The target is a PilZ domain-containing protein from Bradyrhizobium: MNNRIGERHEVLQAGTISFRGSAFDCTIHNISIGGANLEVGNGLKIPDSFRLLIDPEFGNRHCHVVWRKERRIGVAFD

The starting antibody Fv, with heavy (HC) and light (LC) chains each numbered sequentially: VH: EVQLVQSGAEVKKPGASVKVSCEASGYTFTSYDYNWVRQATGQGPEWMGWMDPGSGETGYAQKFQGRVTLTGDTSISTAYMELSSLRSEDTAVYYCARSEKDPRRQESYPFDLWGRGTLVTVSS VL: DIVMTQSPSILSASVGDRVTITCRASQTIWDDLAWYQQKPAEAPKLLIYKASTLQSGVPSRFSGSGSGTEFTLTISSLQPDDFGIYYCQQYLKGPFNFGQGTKVEIK

Structure prediction before any mutation:
């Protein structure tokens, strides 16, 4: 049985990155109470702060980028 | 008093351009984004675009891309909307409306203050 | 583009009635939904934002609910001042489209 609180889940689920009237699909590779690993499309210019919109379990969260590598973005929740 | 004051009604011929002004008073002009929305008689509002007077950044609905230009003049606290190549279908009331901005949170906000509208009539 | 669809198009009600207007988004907008009231020859007036937050100065008989794709505006006891056209608007992603409107008529 998975415990979602306090544990990072490998989820591969859809999410949405939202900032200032823009919204882009992303893939959430894993997520915890403190942050997430996101995959975005090539060539997207994602700002250092944005809203991550996800399922009702995690809701929507403001977050900031802590690392970037190729199409992956590591974020911390504010 | 906090308000947006728009320029007066315009009558234009097809193919002309119109430039509508929207002056902010009673608050700091650059603290908000400015949206332009038009409404033809008996129709719902139609969003045209937004402009950030601090940075000059704009975003346009694709329907108006290439015909609409949104600008601001911070020295007189005024936003402008210019629409070119006018057609009879552009006859409408044009509103300016402000929305809050928060660059740190990067959120979008609803339109909490509107001008009274500017009627633009395009006829032969 | 995110399409906003309202129902009903026209609603006739008596003073004191509870009135409910619905708004559907073509894709999830979470709670980035506003409601506006427009009276004849006036600009729209913001009533509710974030689906359920009442704008300052708006009477408490107005309320909103919903998230995702389905939203409602409720007027708990309709007053003569409430006739007009009501619009929903999504503000998640440009273009920030409005619904086509719901006209509320007082019998």
């Amino acid at each position: 049985m998975n415990n979602r609180i306090g544990e990072r889940h490998e989820v591969l689920q859809a999410g949405t990155i939202s900032f200032r009237g823009s919204a882009f699909d992303c893939t959430i590779h894993n997520i915890s109470i403190g942050g997430a690993n996101l995959e975005v499309g090539n060539g997207l210019k994602i700002p250092d702060s944005f809203r991550l919109l996800i399922d009702p379990e995690f809701g929507n969260r403001h977050c900031h980028v802590v690392w970037r590598k190729e199409r992956r973005i590591g974020v911390a929740f504010d | 008093e906090v308000q947006l004051v728009q320029s007066g009604a315009e009558v234009k011929k097809p193919g002309a351009s119109v430039k509508v002004s929207c002056e902010a008073s009673g608050y700091t002009f650059t603290s908000y984004d400015y949206n332009w929305v038009r409404q033809a008689t008996g129709q719902g509002p139609e969003w045209m675009g937004w402009m950030d007077p601090g940075s000059g950044e704009t975003g346009y609905a694709q329907k108006f891309q290439g015909r609409v230009t949104l600008t601001g003049d911070t020295s007189i606290s005024t936003a402008y909307m210019e629409l070119s190549s006018l057609r009879s279908e552009d006859t409408a009331v044009y509103y300016c409306a402000r929305s809050e901005k928060d660059p740190r949170r990067q959120e979008s906000y609803p339109f909490d203050l509107w001008g009274r509208g500017t009627l633009v009539t395009v006829s032969s | 583009d995110i399409v906003m669809t309202q129902s009903p198009s026209i609603l006739s009600a008596s003073v004191g009635d509870r009135v409910t207007i619905t708004c559907r988004a073509s894709q999830t907008i979470w709670d980035d939904l506003a409601w506006y009231q427009q009276k004849p020859a006036e600009a729209p007036k913001l009533l509710i934002y974030k689906a359920s937050t009442l704008q300052s100065g708006v009477p408490s008989r107005f309320s909103g609910s919903g998230s995702g794709t389905e939203f409602t505006l409720t007027i708990s006891s309709l007053q003569p001042d409430d006739f007009g056209i009501y619009y929903c608007q999504q503000y998640l992603k440009g273009p920030f489209n409005f619904g086509q409107g719901t006209k509320v008529e007082i019998k």

None of these binders was made or tested, so all structures and binding outcomes are predictions.

## Step 1: LC G94N

Will LC G94N, in CDR-L3, let the binder engage the target more strongly? Yes, predicted binding is stronger, and this variant becomes the incumbent.

Asparagine keeps glycine's backbone hydrogen bond to target G21, so the local contacts do not explain the gain. Elsewhere, HC R104 gains a salt bridge to target D78, which may help, and HC R105 shifts from target H62 to R20.

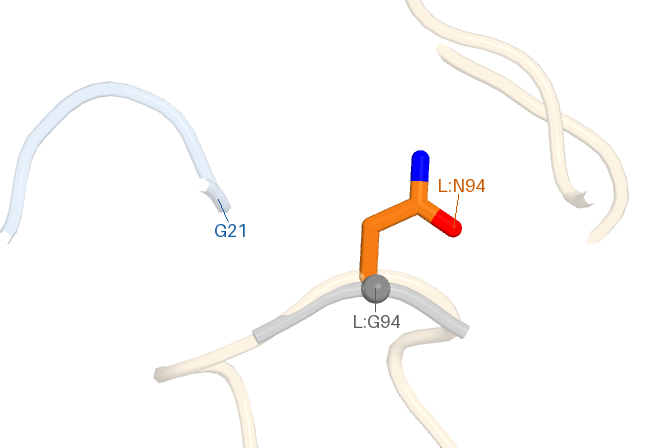
LC G94N beside target G21, with the old side chain gray, the new one orange and the target blue. Throughout, dashed lines are the polar contacts of just the one model drawn; only those that persist from model to model count as bonds in the text.

## Step 2: HC D33K

Does HC D33K, in CDR-H1, reduce the binder's affinity for the target? Yes, predicted affinity falls sharply, and the incumbent stays.

Aspartate forms a salt bridge with target R20, whereas lysine finds no lasting partner. HC D52 loses its bridge to R20 too. Reversing the charge probably disrupts the acidic site that holds this arginine.

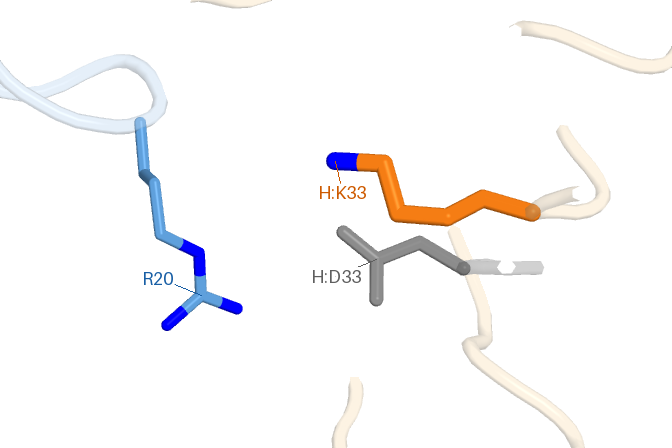
HC D33K with target R20.

## Step 3: LC L92W

In what direction, if any, would LC L92W, in CDR-L3, move binding? Steeply downward in the prediction, so leucine stays.

Leucine only grazes the target. Tryptophan rests against target T16, S18, A23 and L53, but neighboring LC K93 loses contact with A23. The large ring may fit only by disturbing its loop.

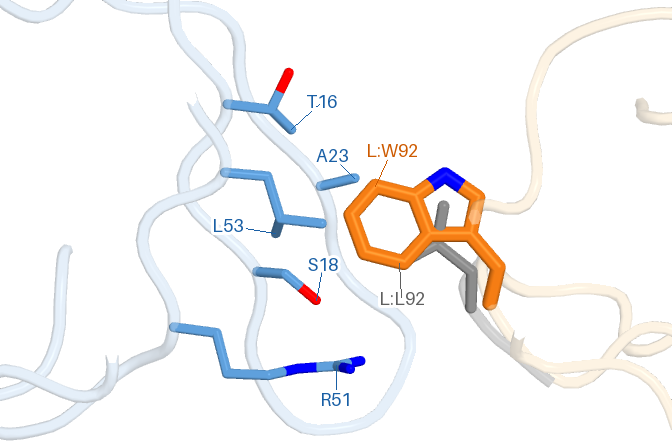
LC L92W with target T16, S18, A23, R51 and L53.

## Step 4: LC K93N

Does the LC K93N variant bind more tightly than the incumbent? No, it is predicted to bind less tightly and is dropped.

This CDR-L3 lysine lies against target A23. Asparagine keeps that contact and adds a hydrogen bond to the A23 backbone. However, HC R104 loses its bridge to target D78, and HC Q106 its backbone bond to target R51, which may outweigh the gain.

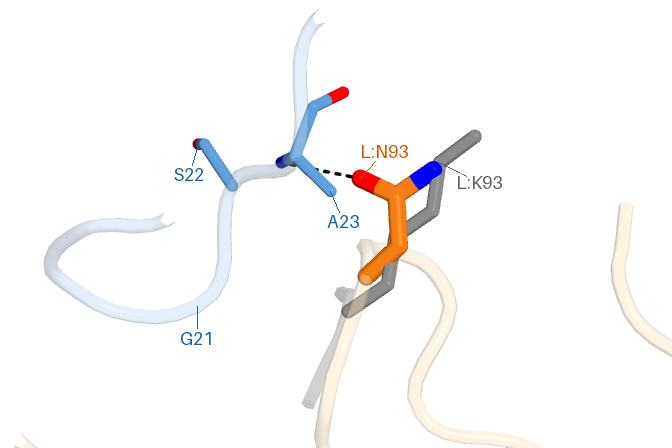
LC K93N with target G21, S22 and A23.

## Step 5: LC D31E

Will LC D31E, in CDR-L1, let the binder engage the target more strongly? No, about as strongly in the model, and the incumbent stands.

Aspartate just brushes target N60, and glutamate makes no consistent contact. Lengthening an acid at the rim of the interface seems to matter little.

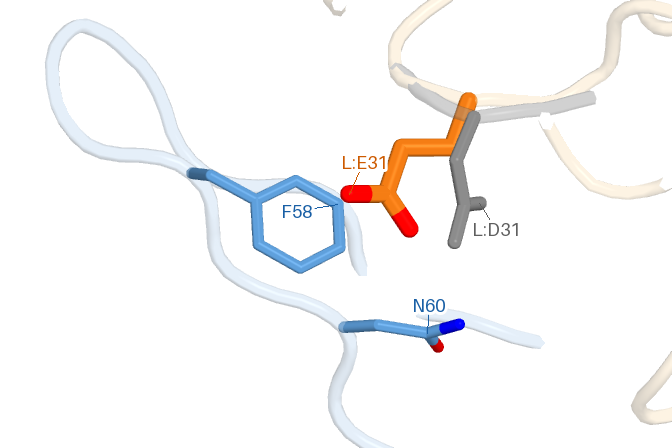
LC D31E with target F58 and N60.

## Step 6: LC D32E

Does LC D32E, in CDR-L1, reduce affinity? Yes, computed affinity drops, so aspartate is kept.

Both acids form a salt bridge with target R51. With glutamate, though, HC Q106 trades hydrogen bonds to target R51 and D78 for one to H62. The extra methylene may shift the geometry around the bridge, suggesting that length matters as well as charge.

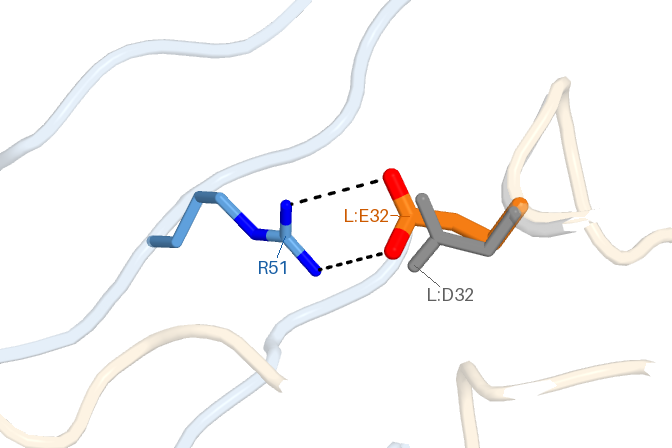
LC D32E with target R51, the old binder overlaid on the new pose.

## Step 7: LC F96Y

Which way, if any, would LC F96Y, in CDR-L3, move binding? Predicted binding stays about level, and phenylalanine remains.

Either ring sits against target G21, and tyrosine adds a hydrogen bond to its backbone. The cost of taking the hydroxyl out of water, or the loss of HC Q106's backbone bond to target R51, may cancel the benefit.

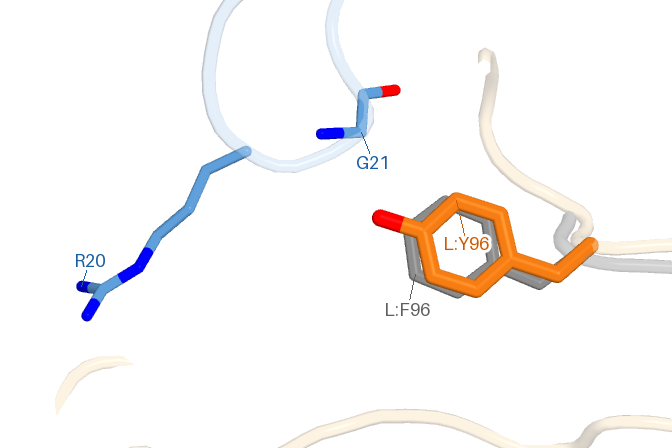
LC F96Y with target R20 and G21.

## Step 8: HC E107R

Does the HC E107R variant bind more tightly than the incumbent? No, it is expected to bind less tightly and is set aside.

This CDR-H3 glutamate forms a salt bridge with target R51 and a hydrogen bond with target H62. Arginine gives up both and puts its positive charge against R51, probably replacing attraction with repulsion.

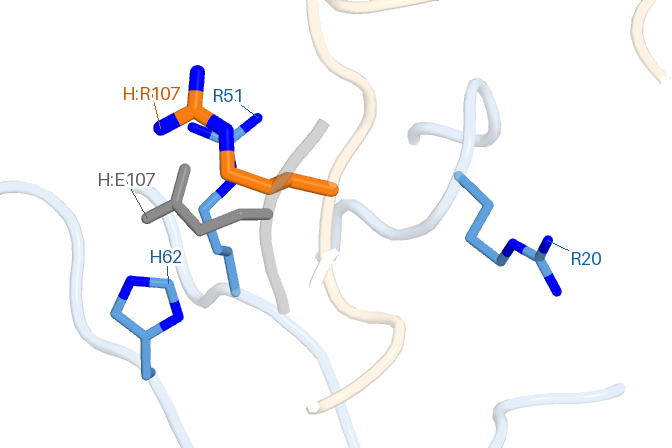
HC E107R with target R20, R51 and H62.

## Step 9: HC Q106E

Will HC Q106E, in CDR-H3, strengthen engagement with the target? No, modelled binding weakens, and glutamine stays.

Glutamine hydrogen-bonds to target S49, D78 and the C63 backbone. Glutamate keeps the S49 bond and gains others to target H62 and the R20 backbone, but its side chain cannot donate hydrogen bonds as an amide does. Its negative charge beside D78 is a likely penalty.

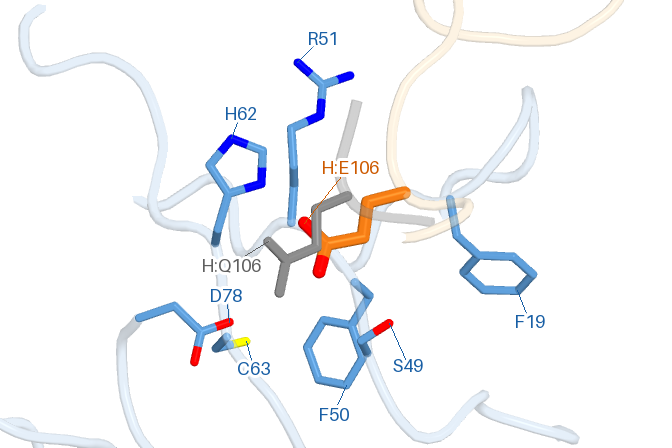
HC Q106E with target residues including S49, F50, H62, C63 and D78.

## Step 10: HC R105W and LC L92F

Do HC R105W, in CDR-H3, and LC L92F, in CDR-L3, together reduce affinity? No, they raise predicted affinity, and both enter the incumbent.

HC R105 sits against target R20, like charge beside like charge, while its replacement lies on target H62 and D78. LC F92 turns leucine's glancing contacts into packing against target A23 and L53. HC Q106 also shifts toward target F19 and R20. Relieved repulsion and better packing may both help, but neither substitution can be credited alone.

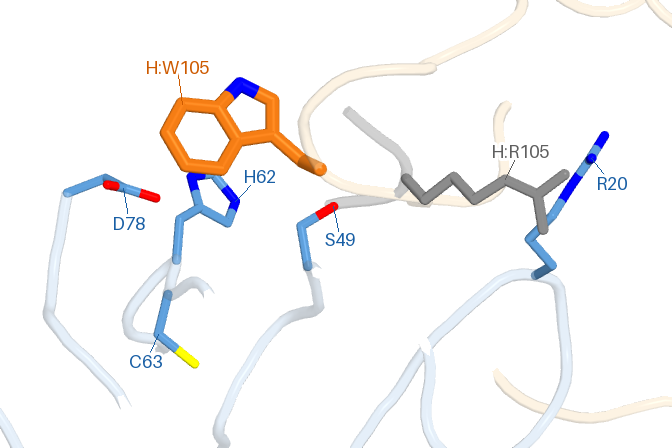
HC R105W with target R20, S49, H62, C63 and D78.

## Step 11: HC W105N

In what direction, if any, would HC W105N move binding? In neither: computed binding is about the same, and tryptophan stays.

Asparagine leaves tryptophan's site on target H62 and D78 for F19 and R20, while HC Q106 moves the opposite way, to target F50 and H62. The loop apparently has comparable arrangements, so the previous gain does not seem to require tryptophan here.

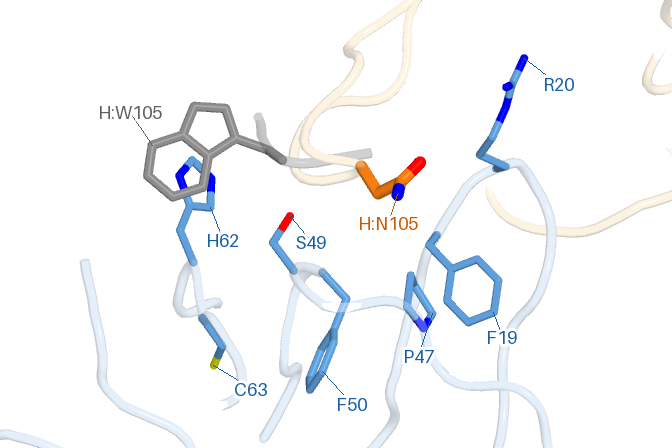
HC W105N with target residues including F19, R20, F50 and H62.

## Step 12: LC K93W

Does the LC K93W variant bind more tightly than the incumbent? No, far less tightly in the prediction, so lysine is retained.

Tryptophan keeps lysine's contact with target A23 and also reaches S22. These contacts do not explain so large a loss, though both replacements tried here remove a flexible, positive side chain and both fare worse.

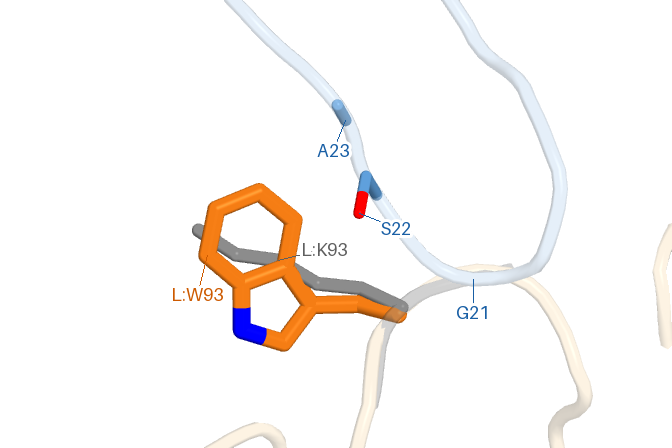
LC K93W with target G21, S22 and A23.

## Step 13: HC Q106W

Will HC Q106W let the binder engage the target more strongly? Yes, predicted binding strengthens, and this variant becomes the incumbent.

Like the glutamine it replaces, tryptophan lies against target F19 and R20 and makes a backbone hydrogen bond with R20. Its broad ring plausibly covers these residues better. HC D52 also packs closer to target R20, and HC W105 gains contact with target F50.

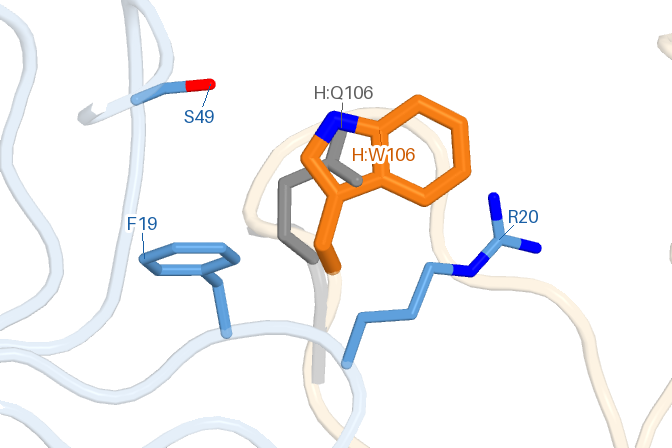
HC Q106W with target F19, R20 and S49.

## Step 14: HC K101D

Does HC K101D, in CDR-H3, reduce affinity? Yes, modelled affinity declines, and the substitution is discarded.

Lysine scarcely reaches target R20, whereas aspartate forms a salt bridge with it. But that arginine already has acidic partners, and HC D52 now loses its packing against it. Another acid may simply compete with them and crowd negative charges together.

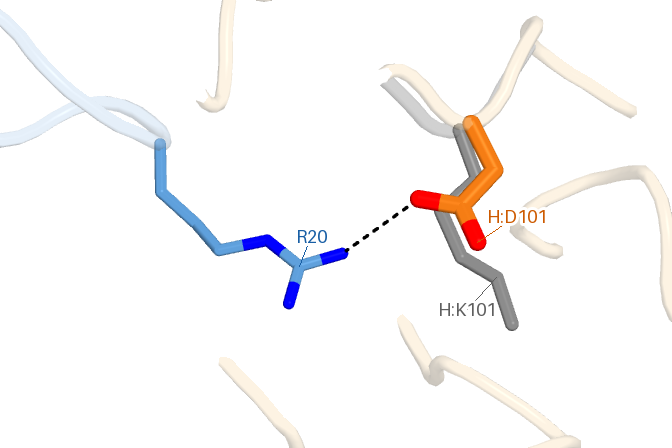
HC K101D with target R20.

## Step 15: LC D32Y and LC N94Y

Which way, if any, would LC D32Y and LC N94Y together move binding? Far downward in the prediction, so neither is kept.

LC Y32 replaces the salt bridge to target R51 with a hydrogen bond. LC Y94 keeps the backbone bond to target G21 and adds packing there. HC E107 and HC S108 lose hydrogen bonds to target H62 and G21, respectively. The lost bridge is a plausible cause, but the two effects cannot be separated.

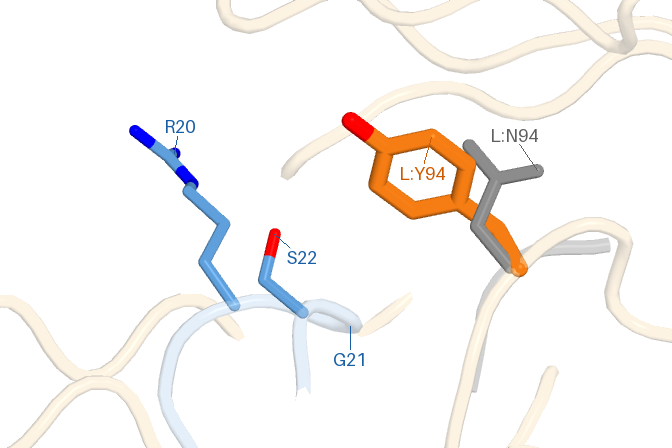
LC N94Y with target R20, G21 and S22.

## Step 16: LC F92W

Does the LC F92W variant bind more tightly than the incumbent? No, it is predicted to bind much less tightly, and phenylalanine stays.

Tryptophan abandons phenylalanine's contacts with target A23 and L53 for S18 and R51, while HC W105 leaves target F50, H62 and D78. Tryptophan fares badly here in both backgrounds, suggesting that it is too bulky for the site.

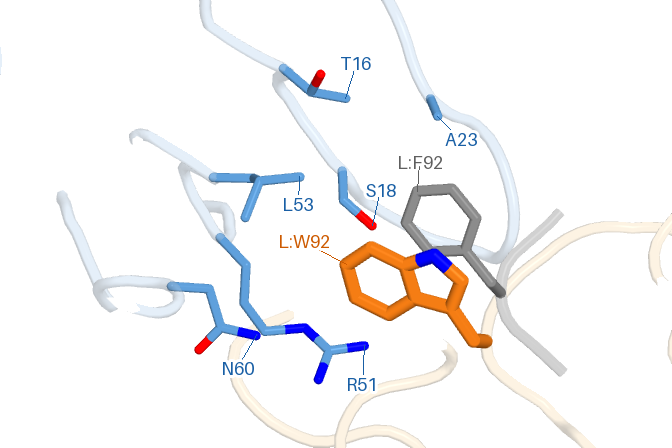
LC F92W with target residues including S18, A23, R51 and L53.

## What the predictions favor

The best design, from step 13, carries HC R105W, HC Q106W, LC L92F and LC G94N, and is predicted to bind far better than the start.

Its sequence: VH: EVQLVQSGAEVKKPGASVKVSCEASGYTFTSYDYNWVRQATGQGPEWMGWMDPGSGETGYAQKFQGRVTLTGDTSISTAYMELSSLRSEDTAVYYCARSEKDPRWWESYPFDLWGRGTLVTVSS VL: DIVMTQSPSILSASVGDRVTITCRASQTIWDDLAWYQQKPAEAPKLLIYKASTLQSGVPSRFSGSGSGTEFTLTISSLQPDDFGIYYCQQYFKNPFNFGQGTKVEIK

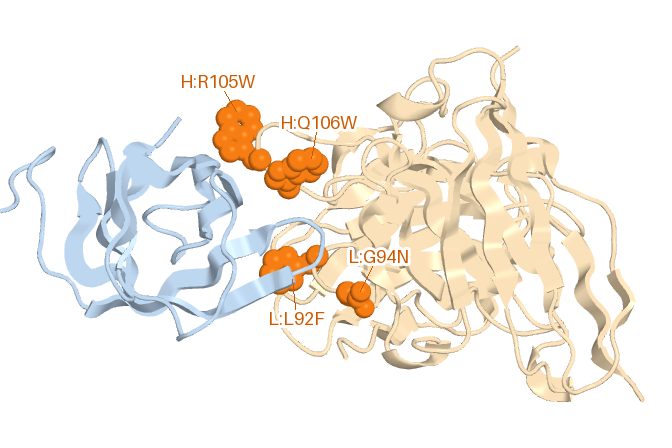
The final complex, with the target pale blue, the binder pale orange and the substituted side chains as orange spheres.

The predictions favor well-placed acids around two target arginines. HC D33, HC D52 and HC E57 pair with target R20, which also rests on HC W50, while HC E107 and the short LC D32 pair with target R51.

Around these charges they favor aromatic packing: HC W106 on target F19 and R20, LC W30 on target L53 and I54, and LC F92 on target A23 and L53. HC position 105 accepts tryptophan or asparagine. Beside target G21 and A23, the preferences are lysine at LC 93, asparagine over glycine at LC 94, and phenylalanine or tyrosine at LC 96.

They disfavor positive charge at HC 33 or 107, added acids at HC 101 or 106, a longer acid at LC 32, and tryptophan at LC 92 or 93. A new contact alone is a poor guide to predicted affinity, especially when it displaces existing ones.